Side-chain replacements in an antibody Fv against an archaeal nucleotidyltransferase domain protein

The starting design was an antibody Fv lying across a mostly helical face of an archaeal polymerase beta nucleotidyltransferase domain-containing protein. All structures and binding effects here were computed, and none was measured in the lab.

Target: MAELKKQERSIIKVLENEKDILFAYLFGSYAKGTQDEKSDIDIAVYLIDEKILEKYPLYPSKIAIRIEDVLDKKKVDVRILNGSTLRFRNQVLMHGKLLHSKDEKKRIEFETSSLDQYYDFKPHIDRYDAARRARLGV

Starting design: VH: QVQLQQSGPRLVRPSQTLSLTCAISGDSVSELGSYWNWIRQSPSRGLEWLGYTYYYSKWSNDYAVSVKSRITVNPDTSRNQFTLQLNSVTPEDTALYYCARTDSGRYFDYWGQGTLVTVSS VL: QSALTQPASVSGSPGQSITISCTGTSSDVKIRALVSWYQQHPDKAPKVLLYYVIRRPSGVSSRFSGSKSGNTASLTISGLQAEDQADYHCSSLLSSGTYVFGGGTKLTVL

Co-folded model of the target and the binder:
């Protein structure tokens, strides 16, 4: 527990210094508390302007390396929330932990909109999955 | 574990300023993702959100339209607390007042014990 | 007047399931997915039961579940117990970044 809190503080300092990151979450096993020694530290970031990826397509990898440099022998995976699927956004919001935010009103609207869209779409996903399962189970 | 402890007067005369304090333990008033709210409850209006303060790079506030002209919510980092000031009170402001934390602007996860404030002459 | 409508009261017998609704008014108040539910016993502060429509914080019984359909969110309490007798409040976040509460529902356990 104390070690995880120290890791989070180190990660947050890196994220704060990144001018292109608007907000970021910890997700995956570390956010759920189910991590083991082989587990990656999974971080989802929302960029101020996703056009940075056109010029610097390896920017997520660059952030991951910067975070790894302040952590001892941990593998970090950085994924981008801008333009991501509704399922991924829902996974991050339902099971993730907020690490950093530079604009709380925009973050809250991102969360609200992502969840609204997910719940509006979920009945269609459930019907499709049920129909597919019925065809396969016959 | 976060705990919120309220203090302040329980009787206020009309036209005066209602002032309440909420002391925080187990969290910092400047913690990112923590919103520090005031909510009141009366039989006629039920629960009514009044306003909050939160910190990222600077302090920000937002207030319910119904009280916006009269309310101030202030942090106090040195004492790890926040306050409510409600100016020009009337008997309509008689209520049970709560402070509460919102986790990342999502839901009210910790509440103070409540302070019943009566506004009468 | 609340922006969210709840029934004033509901009742049930021990062991039954009951559902409490929370509906946005027809005047442009729309329930967003940032819906939360609170339990309040007499002379106590409210306590969160659910957020994000369906999520239970740690320590909340799985007897409490939630759903949302259209402009209505619902809280379901299964296996009703005497200790469930309380007031129940829904809350939603408006697009302005401010909060609204329903009028509350008094649950009586018979």
């Amino acid at each position: 527990m104390a070690e995880l809190k120290k890791q989070e503080r180190s990660i947050i300092k890196v994220l704060e210094n990144e001018k292109d990151i608007l907000f970021a979450y910890l997700f995956g096993s570390y956010a759920k508390g189910t991590q083991d020694e082989k587990s990656d530290i999974d971080i989802a970031v929302y960029l101020i302007d996703e056009k940075i990826l056109e010029k610097y397509p390896l920017y997520p990898s660059k952030i991951a390396i910067r975070i790894e440099d302040v952590l001892d022998k941990k593998k970090v995976d950085v994924r981008i929330l801008n333009g991501s699927t509704l399922r991924f956004r829902n996974q991050v919001l339902m099971h993730g932990k907020l690490l950093h935010s530079k604009d709380e009103k925009k973050r809250i609207e991102f969360e609200t909109s992502s969840l609204d869209q997910y719940y509006d779409f979920k009945p269609h996903i459930d019907r499709y999955d049920a129909a597919r399962r019925a065809r396969l189970g016959v | 574990q976060v705990q919120l402890q309220q203090s302040g007067p329980r009787l206020v005369r009309p036209s005066q300023t209602l002032s309440l304090t909420c002391a925080i333990s187990g969290d910092s008033v400047s913690e990112l993702g923590s919103y520090w709210n005031w909510i009141r409850q009366s039989p006629s209006r039920g629960l009514e959100w009044l306003g909050y303060t939160y910190y990222y790079s600077k302090w920000s506030n937002d207030y319910a339209v119904s009280v916006k002209s009269r309310i101030t919510v202030n942090p106090d980092t040195s004492r790890n607390q926040f306050t409510l000031q409600l100016n020009s009170v009337t008997p309509e402001d008689t209520a049970l007042y709560y402070c509460a934390r919102t986790d990342s602007g999502r839901y009210f996860d910790y509440w103070g014990q409540g302070t019943l404030v009566t506004v009468s002459s | 007047q609340s922006a969210l409508t709840q029934p004033a009261s509901v009742s049930g017998s021990p062991g039954q399931s009951i559902t409490i609704s929370c509906t946005g008014t027809s005047s442009d108040v729309k329930i967003r997915a940032l819906v939360s539910w609170y339990q309040q016993h007499p002379d106590k502060a409210p306590k969160v039961l659910l957020y994000y429509v369906i999520r239970r914080p740690s320590g909340v019984s799985s007897r409490f579940s939630g759903s949302k359909s259209g402009n209505t969110a619902s809280l379901t309490i299964s296996g009703l117990q005497a200790e469930d007798q309380a007031d129940y409040h829904c809350s939603s976040l408006l697009s302005s970044g401010t909060y609204v509460f329903g009028g509350g529902t008094k649950l009586t356990v018979l």

H: and L: mark the binder's heavy and light chains, each numbered sequentially. Residues without a colon prefix, such as H100 or L99, belong to the target.

On the heavy side, H:Y35, H:Y54 and H:Y56 gathered around E104, while H:D62 and H:R106 formed salt bridges with K105 and E111, respectively. The light-chain loops covered M94 and the helix face from I108 to Y119.

The first design carried H:L32Y in CDR-H1, where the leucine only grazed L99. The replacement seemed to help predicted binding and was kept. The tyrosine lay against I12 and H100 and hydrogen-bonded to E16, so its ring and hydroxyl probably reached a patch that leucine could not. Elsewhere, H:R106 lost both its E111 salt bridge and its close approach to the like-charged R107.

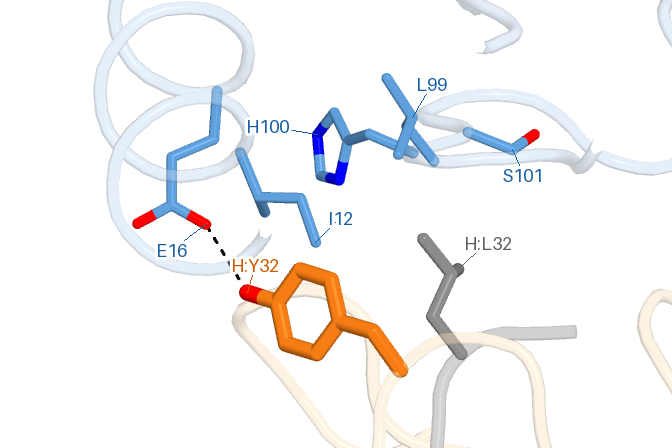
H:L32Y near I12, E16, L99 and H100, with the old side chain gray, the new one orange and target residues blue. Each close-up shows one of several predicted models, with close polar atoms joined by dashes; the discussion ignores those that don't recur across predictions.

Next came L:R32H in CDR-L1, where the arginine formed salt bridges with E109 and D116 and rested on T112. Afterward, the binder was predicted to hold the target more loosely than the best design so far, so arginine stayed. Histidine still touched T112 and hydrogen-bonded to D116, but both salt bridges were gone. A short, mostly neutral ring was probably a poor match for two carboxylates.

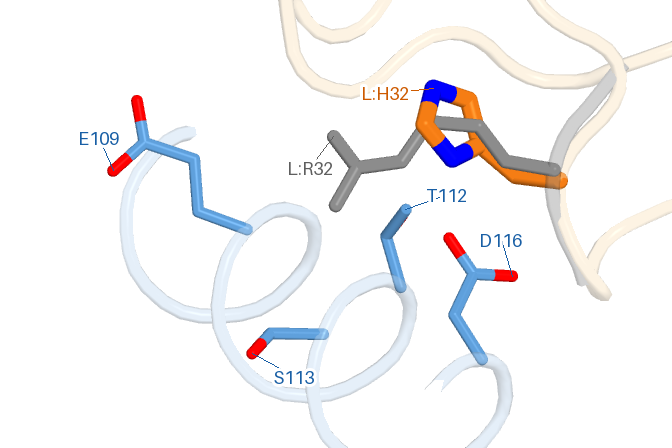
L:R32H beside E109, T112 and D116.

L:Y51W changed a framework tyrosine that just brushed M94. Taken alone, this variant was expected to bind about as tightly as the best design so far, and it was not kept. The tryptophan found no steady contact, so its larger ring apparently added nothing useful. H:R106 also moved back near R107.

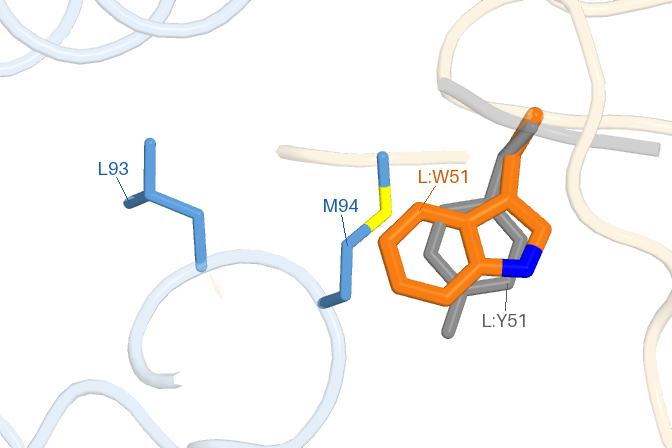
L:Y51W with L93 and M94.

H:Y32H replaced the tyrosine that touched I12 and H100 and bonded to E16. The modeled effect was a probable wash, and tyrosine stayed. Histidine gave up H100 but retained the I12 contact and the E16 hydrogen bond, suggesting that those two mattered most and that either polar ring could supply them.

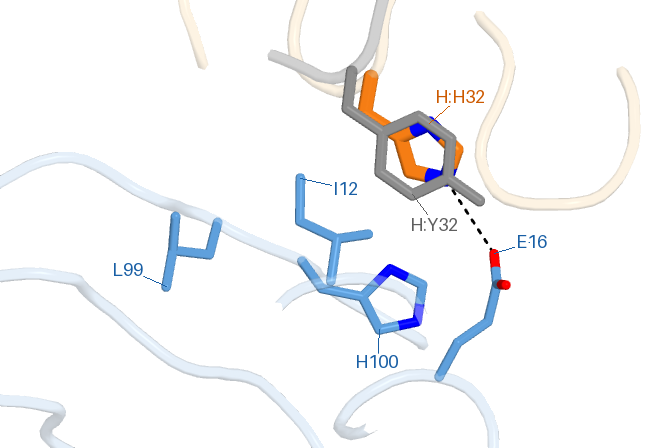
H:Y32H among I12, E16 and H100.

In CDR-H2, H:S57Q lengthened a serine that hydrogen-bonded to E16. This appeared to hurt predicted binding and was dropped. Glutamine only skimmed E16 and H100, probably because it was too long to put its polar end where the serine hydroxyl had been.

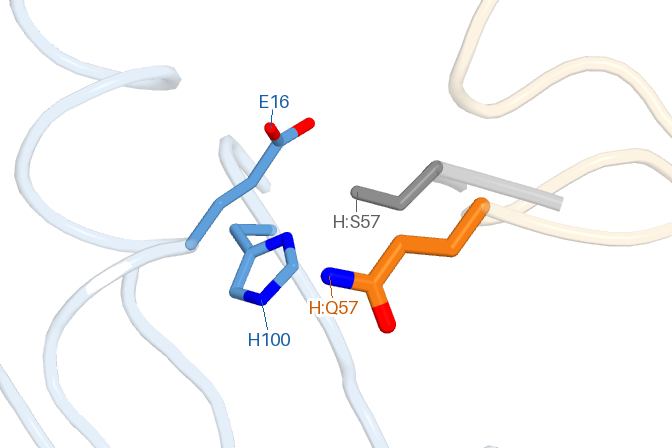
H:S57Q next to E16 and H100.

L:A33Y altered a CDR-L1 alanine that sat against L115, D116 and Y119, with a backbone hydrogen bond to D116. After this replacement, the computed hold on the target was far looser than that of the best design so far, and alanine stayed. The tyrosine could not be placed reliably, leaving no new contacts to interpret. Most likely there was no room for a ring so close to the helix.

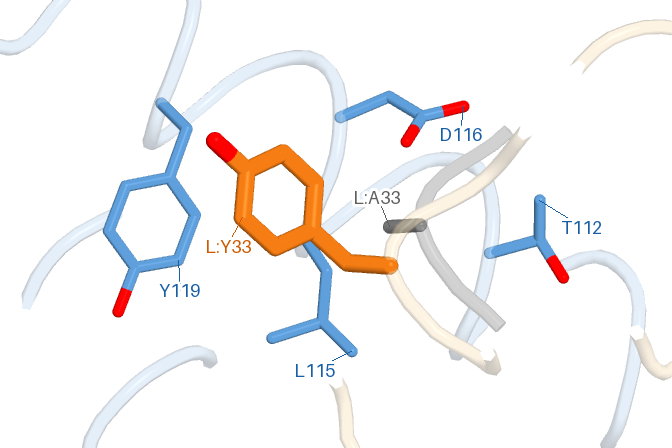
L:A33Y with L115, D116 and Y119.

H:Y54G removed a CDR-H2 ring that leaned on E104. On its own, the variant was predicted to bind less tightly than the best design so far and was set aside. The glycine's position was uncertain in the model. Lost packing and a floppier loop were both plausible causes.

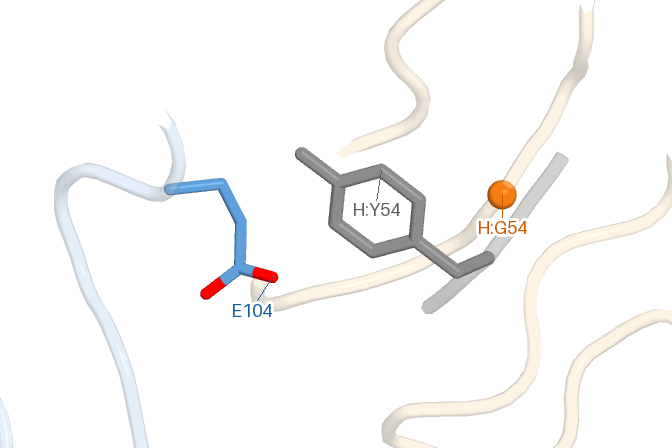
H:Y54G beside E104.

In CDR-L3, L:L94K replaced a leucine in marginal contact with I108. The prediction was for little change, so leucine remained. Lysine was just as marginal there, which suggested that the position lay too far out for its chemistry to count.

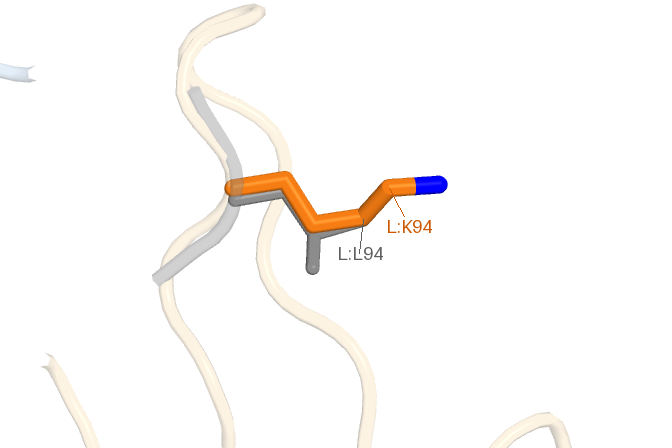
L:L94K, with no target residue close enough to be drawn.

L:I54N changed a CDR-L2 isoleucine resting on Y119. It looked neutral for predicted binding and was not carried forward. Asparagine hydrogen-bonded to Y119 instead, apparently trading a nonpolar contact for a polar one of similar value.

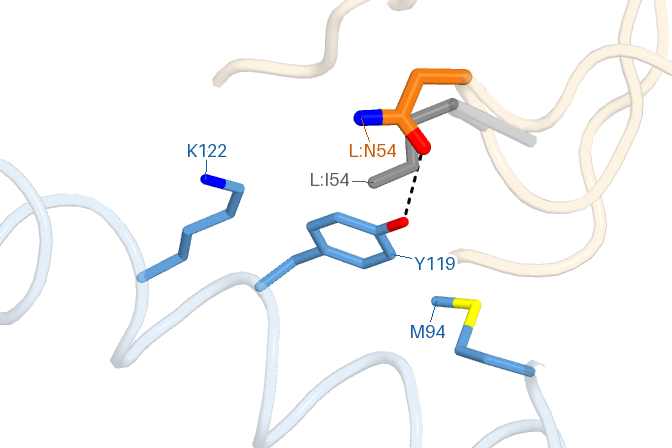
L:I54N near M94, Y119 and K122.

H:Y56S shortened a CDR-H2 tyrosine that, in the best design so far, lay against H100 and S101. With serine there, the binder was expected to hold on more loosely, and the replacement was rejected. Serine hardly reached S101, and two other contacts disappeared: H:Y35 against E104 and the H:S57 hydrogen bond to E16. The ring probably helped seat its neighbors as well as touching the target itself.

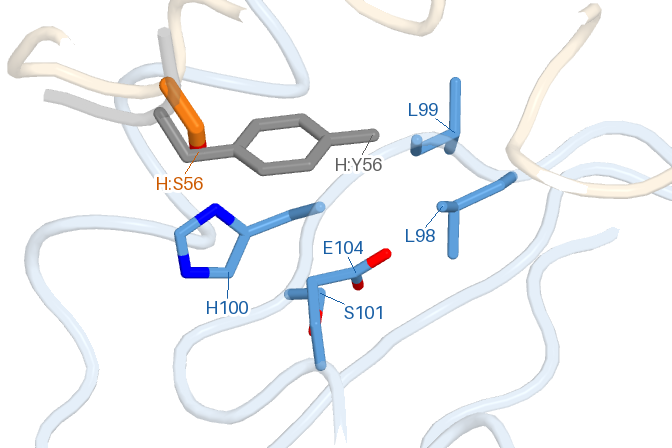
H:Y56S with L98, H100, S101 and E104.

Back in CDR-L1, L:L34S replaced a leucine that contacted T112. By itself, this variant was predicted to bind more tightly than the best design so far, and it was kept alongside H:L32Y. Serine scarcely met T112, so its own contacts did not explain the gain. Elsewhere, H:Y56 regained E104, and H:R106 recovered its E111 salt bridge while again approaching R107. Removing bulk may have let the Fv settle better against the helix.

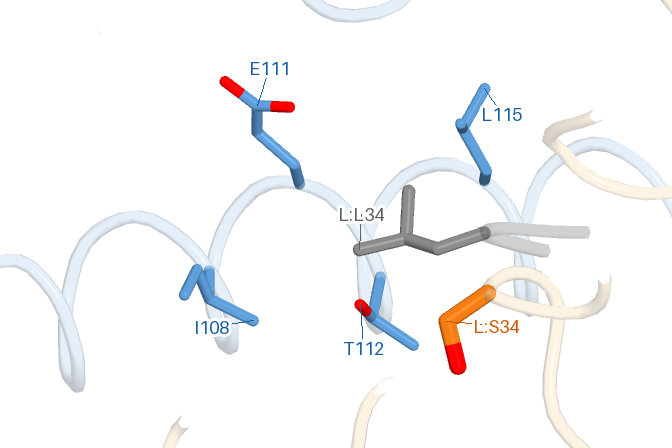
L:L34S facing I108, E111, T112 and L115.

On that background, H:S57V replaced the serine bonded to E16. The computed result was a probable impairment, so serine stayed. Valine pressed against E16 without a hydrogen bond, and H:Y32 lost H100, although H:Y56 picked up L98. Together with the glutamine result, this suggested that the position needed a side chain both short and able to donate a hydrogen bond.

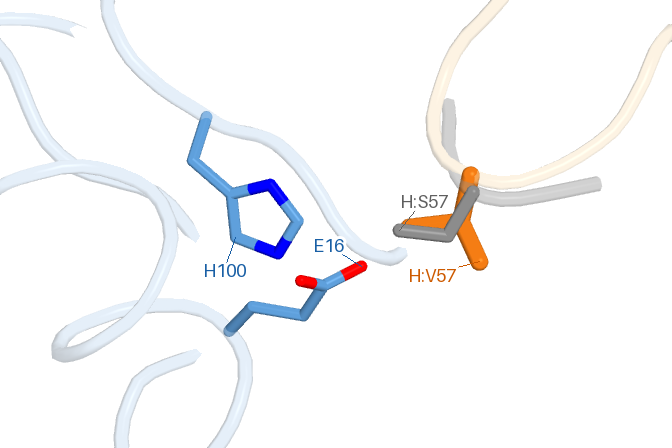
H:S57V beside E16 and H100.

L:R55K changed a CDR-L2 arginine lying along M94. It seemed to leave predicted binding about the same, and arginine was retained. Lysine made the same contact, presumably through the hydrocarbon stretch that both side chains share.

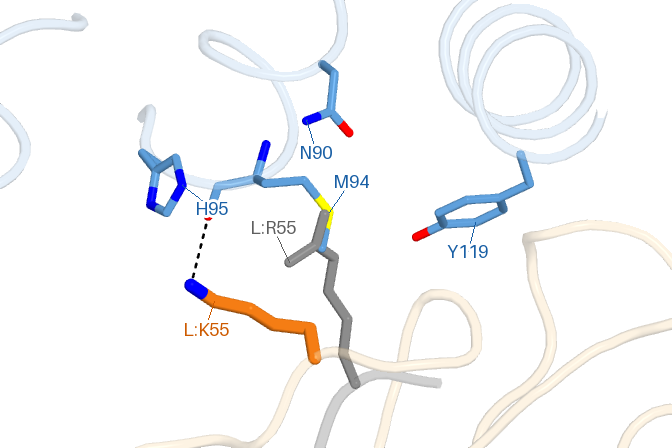
L:R55K near N90, M94, H95 and Y119.

L:R55I swapped that same arginine on M94 for an uncharged, branched residue. The modeled binder then held on about as tightly as the best design so far, and arginine again stayed. Isoleucine also rested on M94, implying that positive charge was dispensable here.

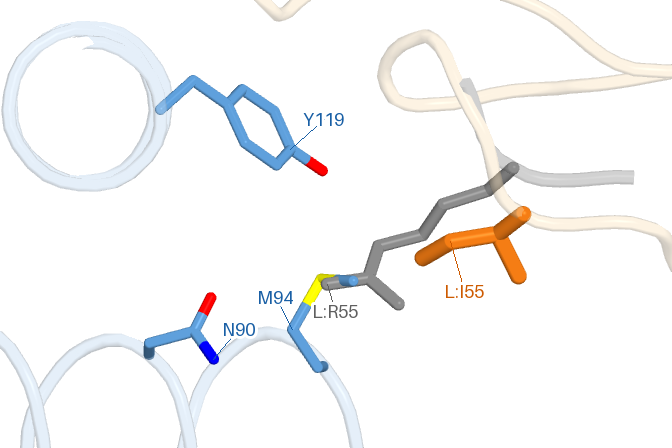
L:R55I near N90, M94 and Y119.

H:Y56F took the hydroxyl off the tyrosine that now touched H100, S101 and E104. Taken alone, the variant was expected to bind more tightly than the best design so far, and it was kept. Phenylalanine preserved those contacts and added L98. Given the serine result, the ring was probably the useful part, and without a hydroxyl it may have fitted more easily beside the nonpolar leucine.

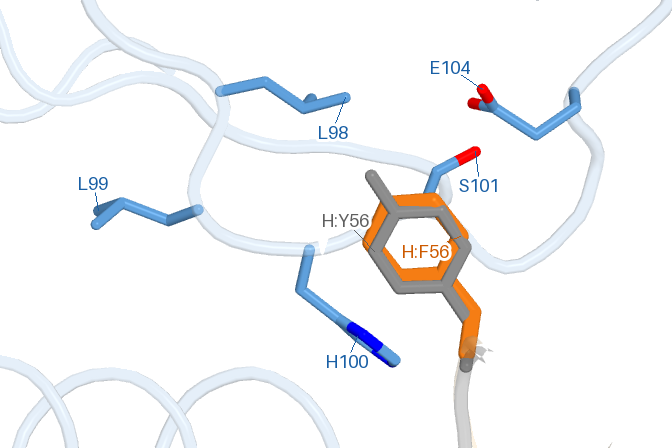
H:Y56F among L98, H100, S101 and E104.

The best design overall combined H:L32Y, L:L34S and H:Y56F. Its predicted binding was far better than that of the start, and its interface was modeled with confidence.

Final design: VH: QVQLQQSGPRLVRPSQTLSLTCAISGDSVSEYGSYWNWIRQSPSRGLEWLGYTYYFSKWSNDYAVSVKSRITVNPDTSRNQFTLQLNSVTPEDTALYYCARTDSGRYFDYWGQGTLVTVSS VL: QSALTQPASVSGSPGQSITISCTGTSSDVKIRASVSWYQQHPDKAPKVLLYYVIRRPSGVSSRFSGSKSGNTASLTISGLQAEDQADYHCSSLLSSGTYVFGGGTKLTVL

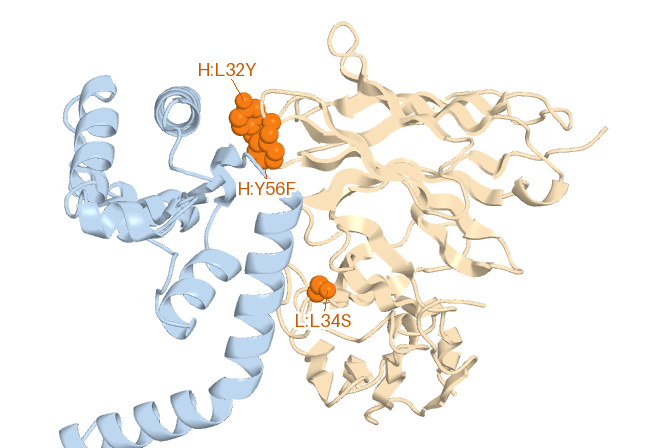
The whole final complex, with the target pale blue, the binder pale orange and the side chains that differ from the start as orange spheres.

On the heavy chain, the predictions favored a polar ring at H:32, tyrosine or histidine, to cover I12 and bond to E16, with serine at H:57 as a second partner for E16. They also favored aromatic packing around E104, from H:Y54, phenylalanine at H:56 and the unvaried H:Y35. The salt bridges from H:E31 to K5, H:D62 to K105 and H:R106 to E111 were part of the modeled interface too, as was L:Y52 against M94, E111, L115 and Y119, but no replacement tested them.

On the light chain, the predictions favored a long cation at L:32 to span E109 and D116, and small residues against the helix, alanine at L:33 and serine at L:34. Positions L:51, L:54, L:55 and L:94 tolerated what was tried without gaining from it. The things to avoid, by these estimates, were bulk at L:33, losing the charge at L:32, stripping the ring from H:54 or H:56, and a longer or nonpolar side chain at H:57.